Substitutions in a nanobody against a four-helix bundle protein

The target was a four-helix bundle protein from the Parcubacteria group.

Target sequence: MVETKRKILNFTDLIAYKSSHSLVLKVYEFSKKFPADERFALTNQIRRAAISITSNIAEGFSRQTSNDKSHFYCMAKGSLTELESQLLISKDLGYLNITDHSSLGDLLKDTARLISGLIRSANNR

Starting nanobody, numbered sequentially along the chain: DVQLQESGGGLVQAGGSLRLSCAASGSTDSIIIMGWWRQAPGKEREFVARIHLGGFTKLADSVKGRFTISIDSAENTLALQMNRLKPEDTAVYYCFAEDINEYWGQGTQVTVSS

The two are predicted to dock like this:
């Protein structure tokens, strides 16, 4: 078993945050190729949903009570589900090929597991 | 920038085992996903295995139960343990790593003889 003993000093130390950050960057990269007429529609919405994931993780990290932490981490998971829906739409419209959609889906699933871990950790305090 | 170096390939009898390693160097702080793809002569590159920084793994159906992907903490490297090797596992095996960009190694040959 490989386990690194890391100090969690900032939200950027959370593996859930690192995974979500990578997801945001990929969403921005893939959505650059969306049609220009989507700029203020799907492209805007998908990028906002992605950023909301990382924003809510950072907010939950900074909160002091279990209820506040859990609330923001649940909001992050909600934003991740919104992003999942938008990526499916992107694939079905032909803006995102099947291979890229599958790769993003794998990263989404891993990120969801990590956020669920944060929710459980917050509730056990 | 990230550089990937594979090692551990070679010739092995069917039923045998090999362990591939991949050392990553350079700007590795943002890498979330590492893994392995392979390419047999005349075929397209195919997915073998990947591991997420959080420890989550995915393996291709053709290698489940025989291959294990892990991080080797003693050598601080990515590893692919390949057991019960079959002639159809013969291919060049490529290490990959991913952040916003994709990085690929040069490949290492695995040959499984009957």
């Amino acid at each position: 078993m490989v386990e690194t003993k890391r100090k969690i000093l900032n939200f950027t130390d959370l593996i859930a945050y690192k995974s979500s950050h990578s997801l945001v960057l990929k969403v921005y990269e893939f959505s650059k190729k969306f049609p220009a007429d989507e700029r203020f529609a799907l492209t805007n919405q998908i990028r906002r949903a992605a950023i909301s994931i990382t924003s809510n993780i950072a907010e939950g990290f900074s909160r002091q009570t279990s209820n506040d932490k859990s609330h923001f981490y649940c909001m992050a998971k909600g934003s991740l589900t919104e992003l999942e829906s938008q990526l499916l739409i992107s694939k079905d419209l032909g803006y995102l090929n099947i291979t890229d959609h599958s790769s993003l889906g794998d990263l989404l699933k891993d990120t969801a597991r990590l956020i669920s871990g944060l929710i459980r950790s917050a509730n056990n305090r | 920038d990230v550089q990937l170096q594979e090692s551990g390939g070679g010739l092995v009898q069917a039923g045998g085992s090999l362990r591939l390693s991949c050392a990553a160097s350079g700007s590795t702080d943002s890498i979330i996903i590492m893994g392995w793809w392979r390419q047999a002569p005349g075929k397209e590159r195919e997915f073998v295995a990947r591991i997420h920084l959080g420890g989550f793994t995915k393996l291709a159906d053709s290698v489940k139960g025989r291959f294990t992907i892990s991080i080797d903490s003693a050598e601080n490297t990515l590893a692919l343990q390949m057991n019960r090797l079959k002639p159809e596992d013969t291919a060049v095996y490529y290490c990959f790593a991913e952040d916003i960009n994709e990085y690929w190694g040069q490949g290492t040959q695995v040959t499984v003889s009957s």

All structures and binding outcomes here were computed predictions, not measurements.

The first mutant changed Ile32 to Tyr in CDR1, which was predicted to render the binder far less potent than the starting design. Ile32 had packed against the target's Lys18. With tyrosine there was no reliable pose to inspect, but the larger ring may have been hard to fit against the helix.

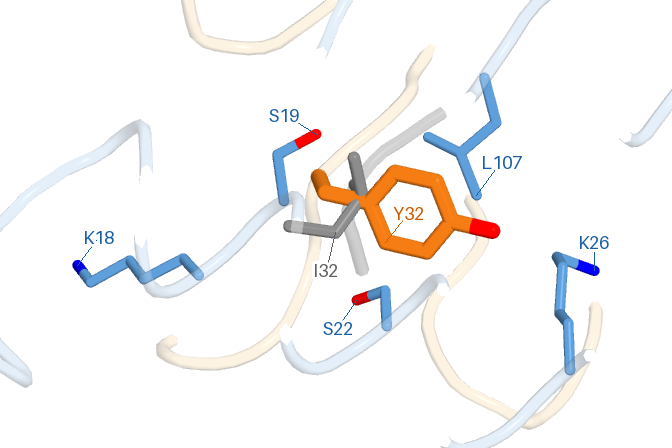
Ile32 to Tyr near target Lys18, Ser19 and Ser22, with the old side chain gray, the new one orange and target residues blue. Each close-up shows one of several predicted models, with close polar atoms joined by dashes; some don't hold up in repeat predictions, and the text doesn't count them.

The mutant combining Arg50 to Thr and Leu53 to Ile, both in CDR2, bound much less tightly than the starting design in the model. Arg50 had formed a salt bridge with the target's Asp110, while Leu53 only grazed Ile15 and Lys18. No convincing pose emerged. The missing charge was the likelier cause, although the pair could not be separated.

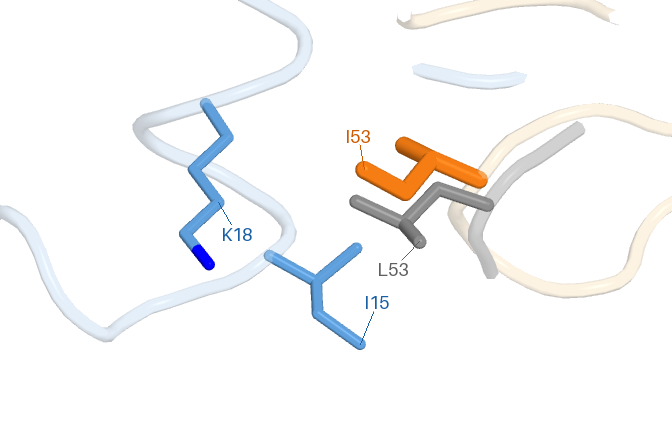
Leu53 to Ile, laid onto the earlier pose, beside target Ile15 and Lys18.

His52 to Tyr, in CDR2, was predicted to reduce affinity sharply compared with the starting design. The histidine had hydrogen-bonded to the target's Ser19 and rested against Asp110. The mutant could not be placed reliably; tyrosine carries its polar group farther out and perhaps could not serve both neighbors.

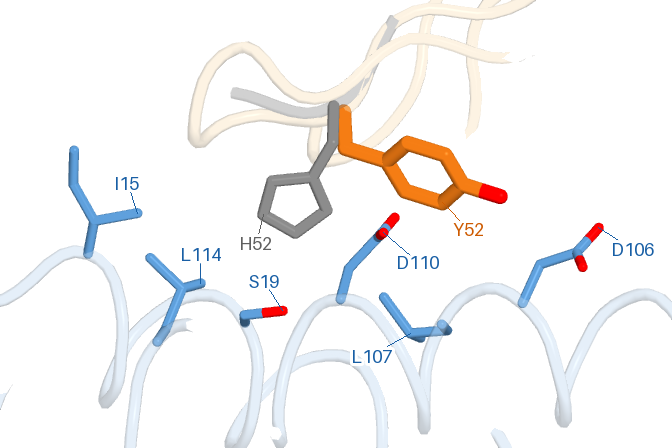
His52 to Tyr, laid onto the earlier pose, near target Ser19 and Asp110.

Introducing Arg50 to His, His52 to Asn, Leu53 to Asp and Glu98 to Leu together greatly decreased predicted affinity relative to the starting design. This replaced the side chains that met the target's Asp110 and Ser19, put a charge near Ile15, and removed the acid in CDR3 that paired with Lys26. The pose became uncertain, and no single substitution could be blamed.

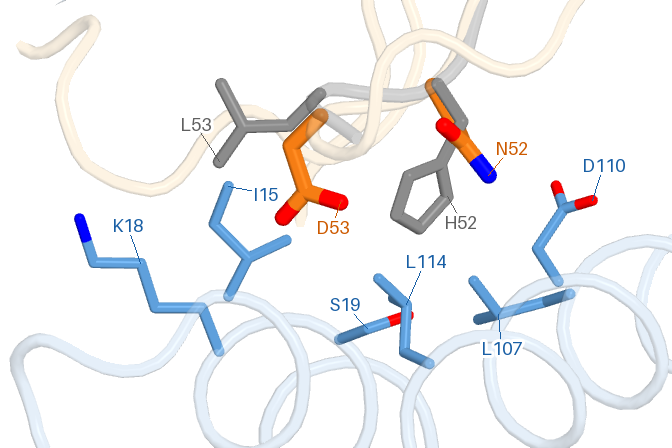
His52 to Asn and Leu53 to Asp, laid onto the earlier pose, near target Ile15, Lys18, Ser19 and Asp110.

In the starting binder, Arg50 to Ile alone severely reduced modelled binding. Isoleucine is short and uncharged and cannot form a salt bridge with the target's Asp110, and no dependable pose remained. With the position now isolated, that charge pair looked like an anchor of the interface.

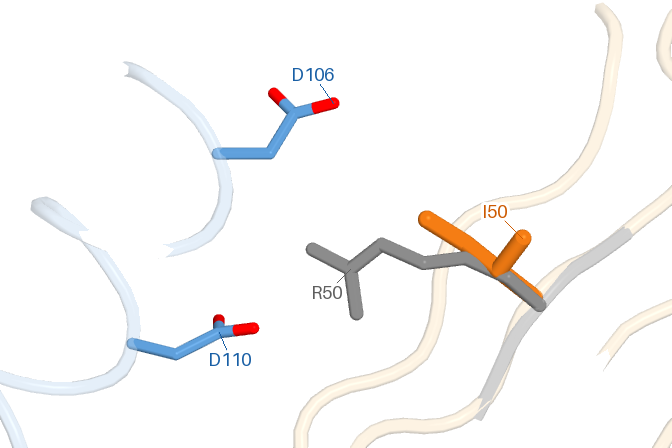
Arg50 to Ile, laid onto the earlier pose, opposite target Asp106 and Asp110.

Following Gly54 to Ala in CDR2, the binder was expected to hold the target more tightly than the starting design. Glycine had only brushed the target's Ile15, whereas alanine packed against Leu114. The added methyl probably filled a small hydrophobic space. This mutant became the current lead.

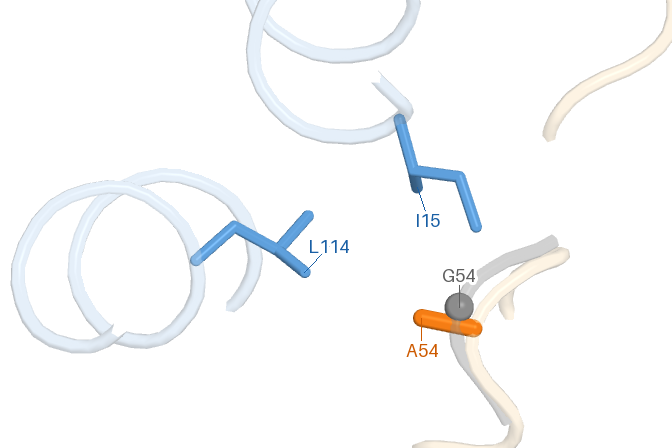
Gly54 to Ala beside target Ile15 and Leu114.

Ile32 to Val and Ile33 to Val in CDR1, with Ile100 to Val and Asn101 to Arg in CDR3, were predicted to make the binder more potent than the current lead. Where Ile32 had met the target's Lys18, Val32 settled against Ser19 and Ser22. Val33 stayed lightly on Leu107 but left Asp110, and Val100 kept Leu25 while adding Glu29. Position 101 had no persistent contact either way, and the binder's Arg50 now also packed on Asp106. Smaller side chains may have allowed closer seating, though the credit belonged to the group. All four were carried forward.

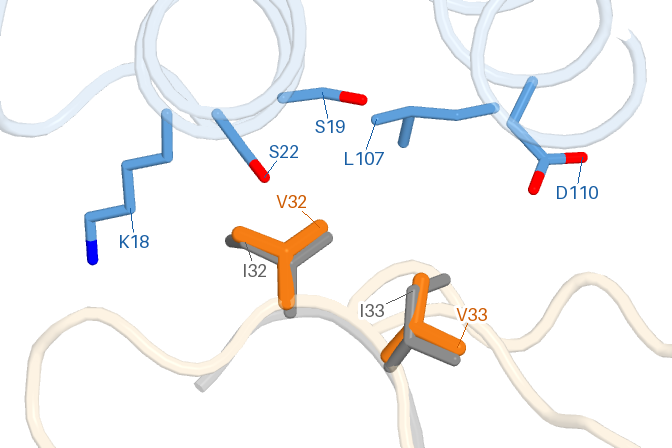
Ile32 to Val and Ile33 to Val near target Lys18, Ser19, Ser22, Leu107 and Asp110.

The Phe56 to Ile mutant, in CDR2, was modelled as a weaker binder than the current lead. The ring had lain across the target's Asp110, Arg113 and Leu114. Isoleucine kept Asp110 and Arg113 but lost Leu114, suggesting that it was too small to cover the patch. New packing of the binder's Leu53 on Ile15 did not compensate.

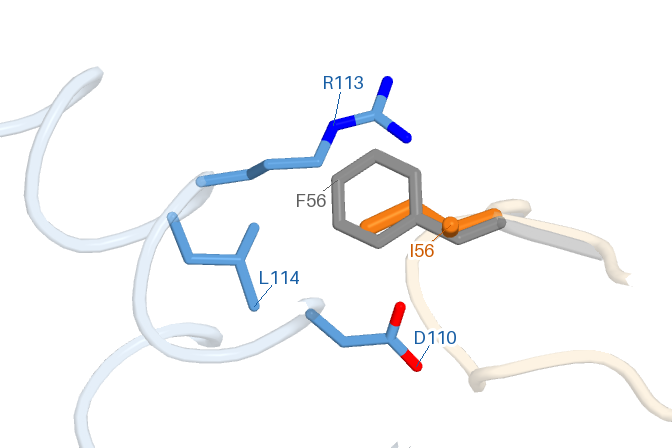
Phe56 to Ile against target Asp110, Arg113 and Leu114.

Lys58 to Gly, also in CDR2, was predicted to lower affinity compared with the current lead. Lysine had both packed against the target's Asp106 and formed a salt bridge with it, while glycine made no lasting contact. This acidic stretch of helix appeared to favor long, basic partners.

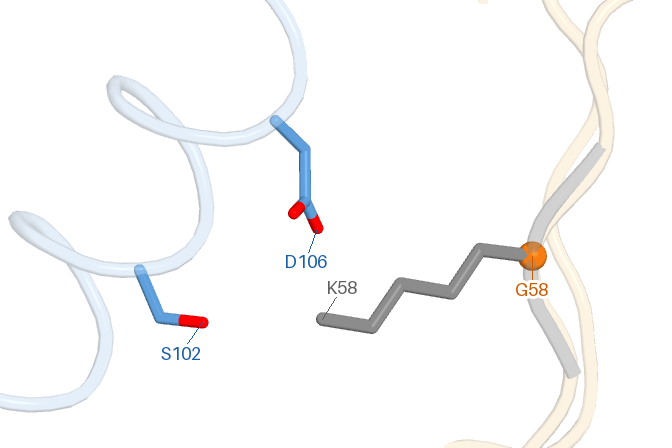
Lys58 to Gly near target Ser102 and Asp106.

Introducing Glu98 to Gln in CDR3 left predicted affinity about level with the current lead. Glutamine gave up the salt bridge to the target's Lys26 but still packed against it, and the binder's Leu53 gained contact with Ile15. This charge pair therefore seemed dispensable when a similar shape remained. The lead kept Glu98.

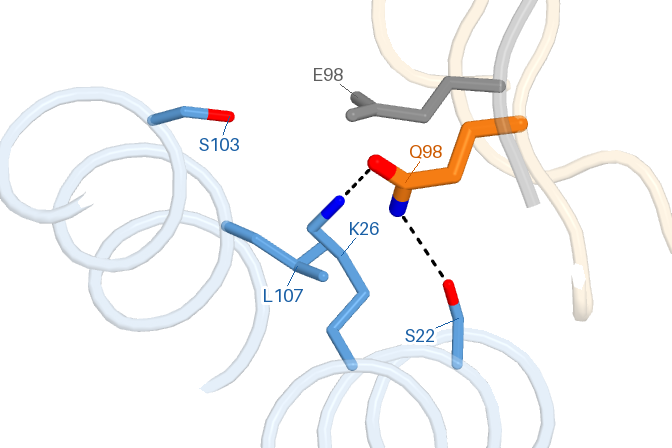
Glu98 to Gln near target Ser22 and Lys26.

In the current lead, Ala54 to Ile greatly reduced computed binding. Alanine had fitted against the target's Leu114, but isoleucine yielded no trustworthy pose. Since alanine had also beaten glycine, the space probably accommodated a methyl but not a bulky, branched side chain.

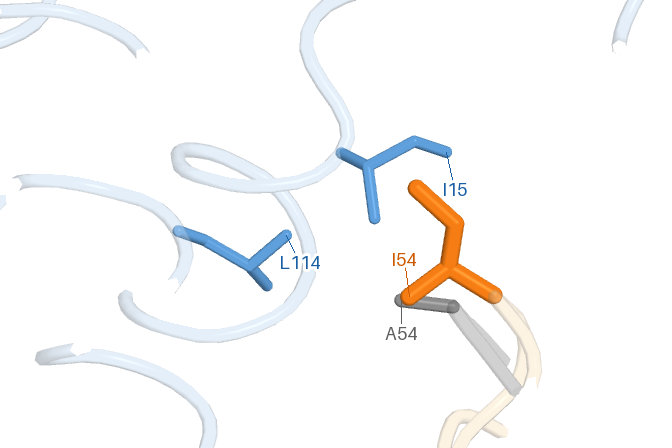
Ala54 to Ile beside target Ile15 and Leu114.

Following Phe56 to Lys, the binder was expected to bind far less tightly than the current lead. The ring's packing on the target's Asp110, Arg113 and Leu114 gave way to an uncertain pose. Lysine might have paired with Asp110, but it lacks a broad hydrophobic face and would bring positive charge near Arg113, which could explain why it fared worse than isoleucine.

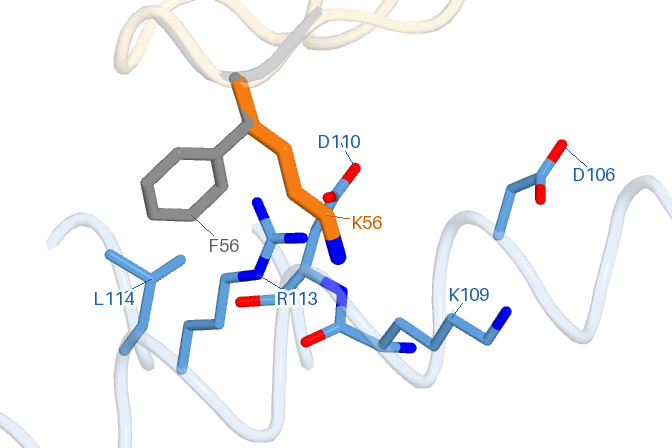
Phe56 to Lys, laid onto the earlier pose, near target Asp110, Arg113 and Leu114.

Leu53 to Thr with Val100 to Ala was predicted to leave the binder about as potent as the current lead. Thr53 still skimmed the target's Ile15 but no longer Lys18, and Ala100 kept Leu25 while losing Glu29. Elsewhere the binder's His52 gained Ile15 and Val32 lost Ser19. The substitutions could have been individually neutral or mutually offsetting, and neither was carried forward from this mutant.

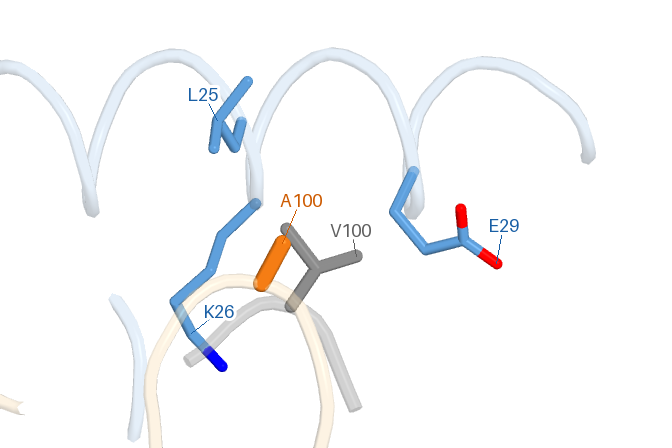
Val100 to Ala near target Leu25, Lys26 and Glu29.

The mutant carrying Arg50 to Gly, Leu53 to Pro, Phe56 to Ser and Val100 to Phe bound far more weakly than the current lead in the model. It removed the arginine facing the target's Asp106 and Asp110 and the ring covering Leu114, put a proline in CDR2, and added bulk by Leu25. No credible pose resulted. Substitutions at 50 and 56 had already been costly alone, so little could be inferred about the others.

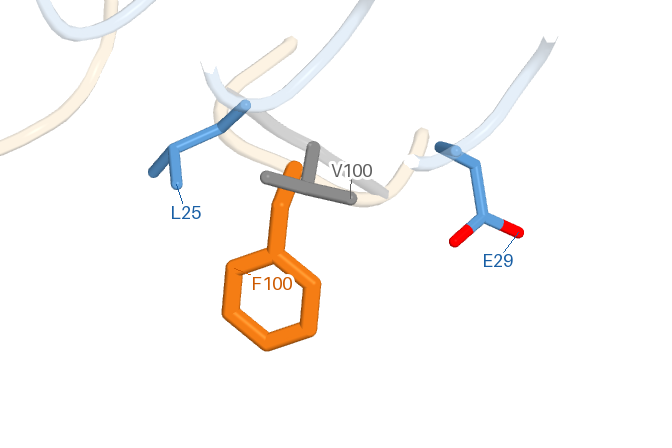
Val100 to Phe, laid onto the earlier pose, beside target Leu25 and Glu29.

Asp99 to Gln with Glu102 to Arg, both in CDR3, was predicted to enhance affinity over the current lead. Asp99 had lightly touched the target's Ser22 and Lys26, and Gln99 grazed only Lys26. Glu102 had lacked a stable partner, whereas the longer Arg102 hydrogen-bonded to Ser103. That bond may have helped, as may shedding negative charge near an acidic helix, but neither substitution was tested alone. This became the current lead.

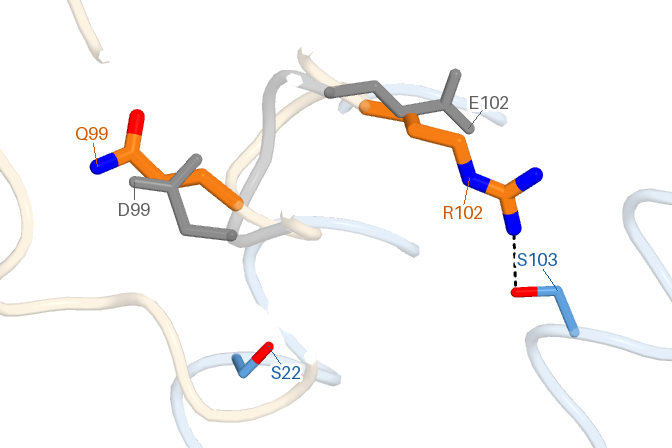
Asp99 to Gln and Glu102 to Arg near target Ser22 and Ser103.

Introducing Leu53 to Gln decreased predicted affinity relative to the current lead. Leucine had just reached the target's Lys18, and glutamine made similarly faint contact with Lys18 and Arg6. The clearer changes lay elsewhere: the binder's Val32 lost its packing on Ser19 and Ser22, while Gln99 gained a backbone hydrogen bond to Lys26. The cost may thus have been indirect, through the seating of CDR1.

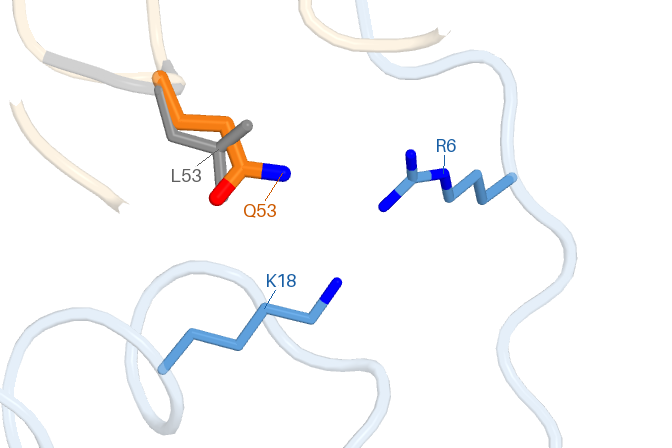
Leu53 to Gln near target Arg6 and Lys18.

In the current lead, Val32 to Asp with Val100 to Tyr reduced modelled binding by a wide margin. Val32 had packed on the target's Lys18, Ser19 and Ser22, whereas aspartate offered only a hydrogen bond to Ser22. Tyr100 retained Leu25 but lost Glu29. Partly burying a charge at 32 or adding bulk at 100 could each have been responsible.

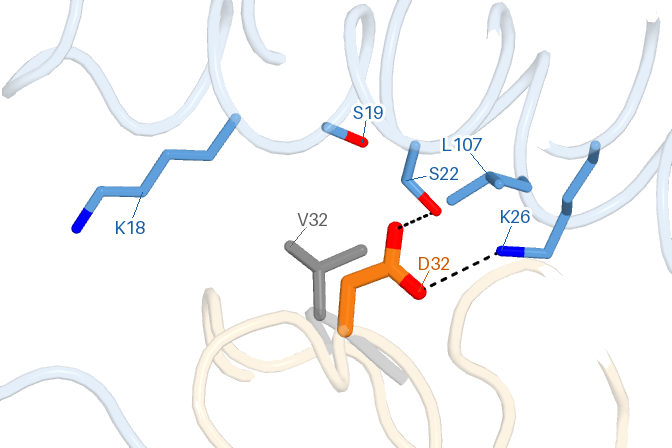
Val32 to Asp near target Lys18, Ser19 and Ser22.

Following Val100 to Ala alone, the binder was expected to bind more tightly than the current lead. Alanine kept the packing on the target's Leu25 and gave up Glu29, so its own contacts did not explain the gain. In the resulting complex the binder's Arg101 lay against Glu29, perhaps helped by having a smaller neighbor. The earlier tie had included Thr53 and a different CDR3, either of which might have masked a benefit. Ala100 was kept.

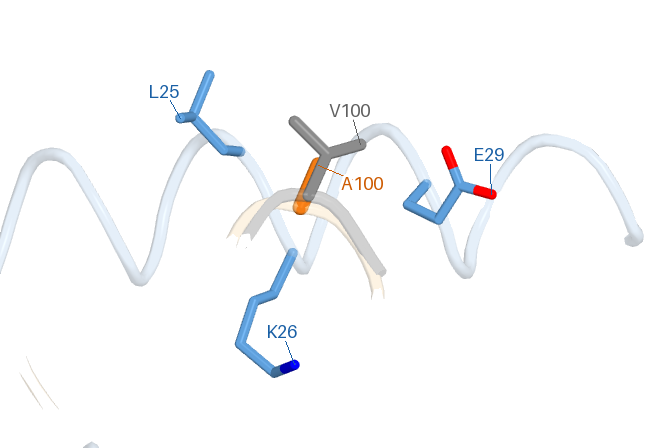
Val100 to Ala near target Leu25, Lys26 and Glu29.

That mutant was the best overall, with a confidently modelled interface and far stronger predicted binding than the starting design. It carried Ile32 to Val, Ile33 to Val, Gly54 to Ala, Asp99 to Gln, Ile100 to Ala, Asn101 to Arg and Glu102 to Arg.

Final sequence: DVQLQESGGGLVQAGGSLRLSCAASGSTDSIVVMGWWRQAPGKEREFVARIHLAGFTKLADSVKGRFTISIDSAENTLALQMNRLKPEDTAVYYCFAEQARRYWGQGTQVTVSS

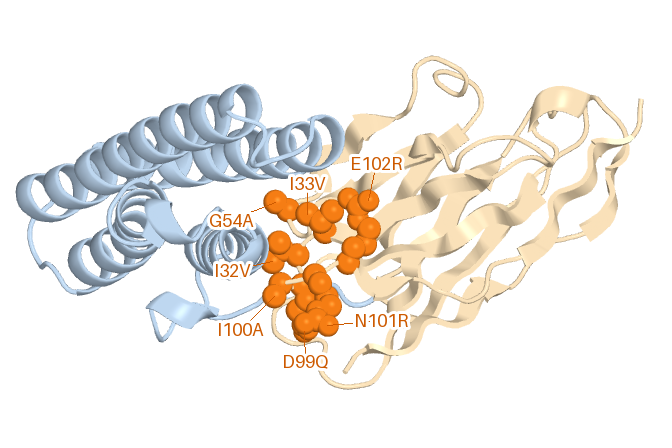
The final complex, with the target pale blue, the binder pale orange and side chains differing from the start as orange spheres.

The predictions favored a binder anchored on this helical face through CDR2. They favored long, basic side chains at binder positions 50 and 58 for the target's Asp110 and Asp106, histidine at 52 for Ser19, phenylalanine at 56 across Asp110, Arg113 and Leu114, and alanine at 54 beside Leu114. Around that core, the best design had a compact valine at 32 against Lys18, Ser19 and Ser22, alanine at 100 on Leu25, and arginines at 101 and 102 reaching Glu29 and Ser103, although only the alanine was isolated. Framework Trp37 packed on the target's Thr99 but was never varied. Either glutamate or glutamine served at 98, opposite Lys26.

The predictions argued against removing the positive charge at 50 or 58, replacing the ring at 56 with isoleucine or lysine, putting glutamine at 53, and adding bulk at 32, 52 or 54 beyond what the best design carried. Aspartate at 32 and aromatics at 100 were also suspect, though seen only in combinations. Overall, they favored keeping the salt bridges to the target's aspartates and fitting small hydrophobic side chains around them.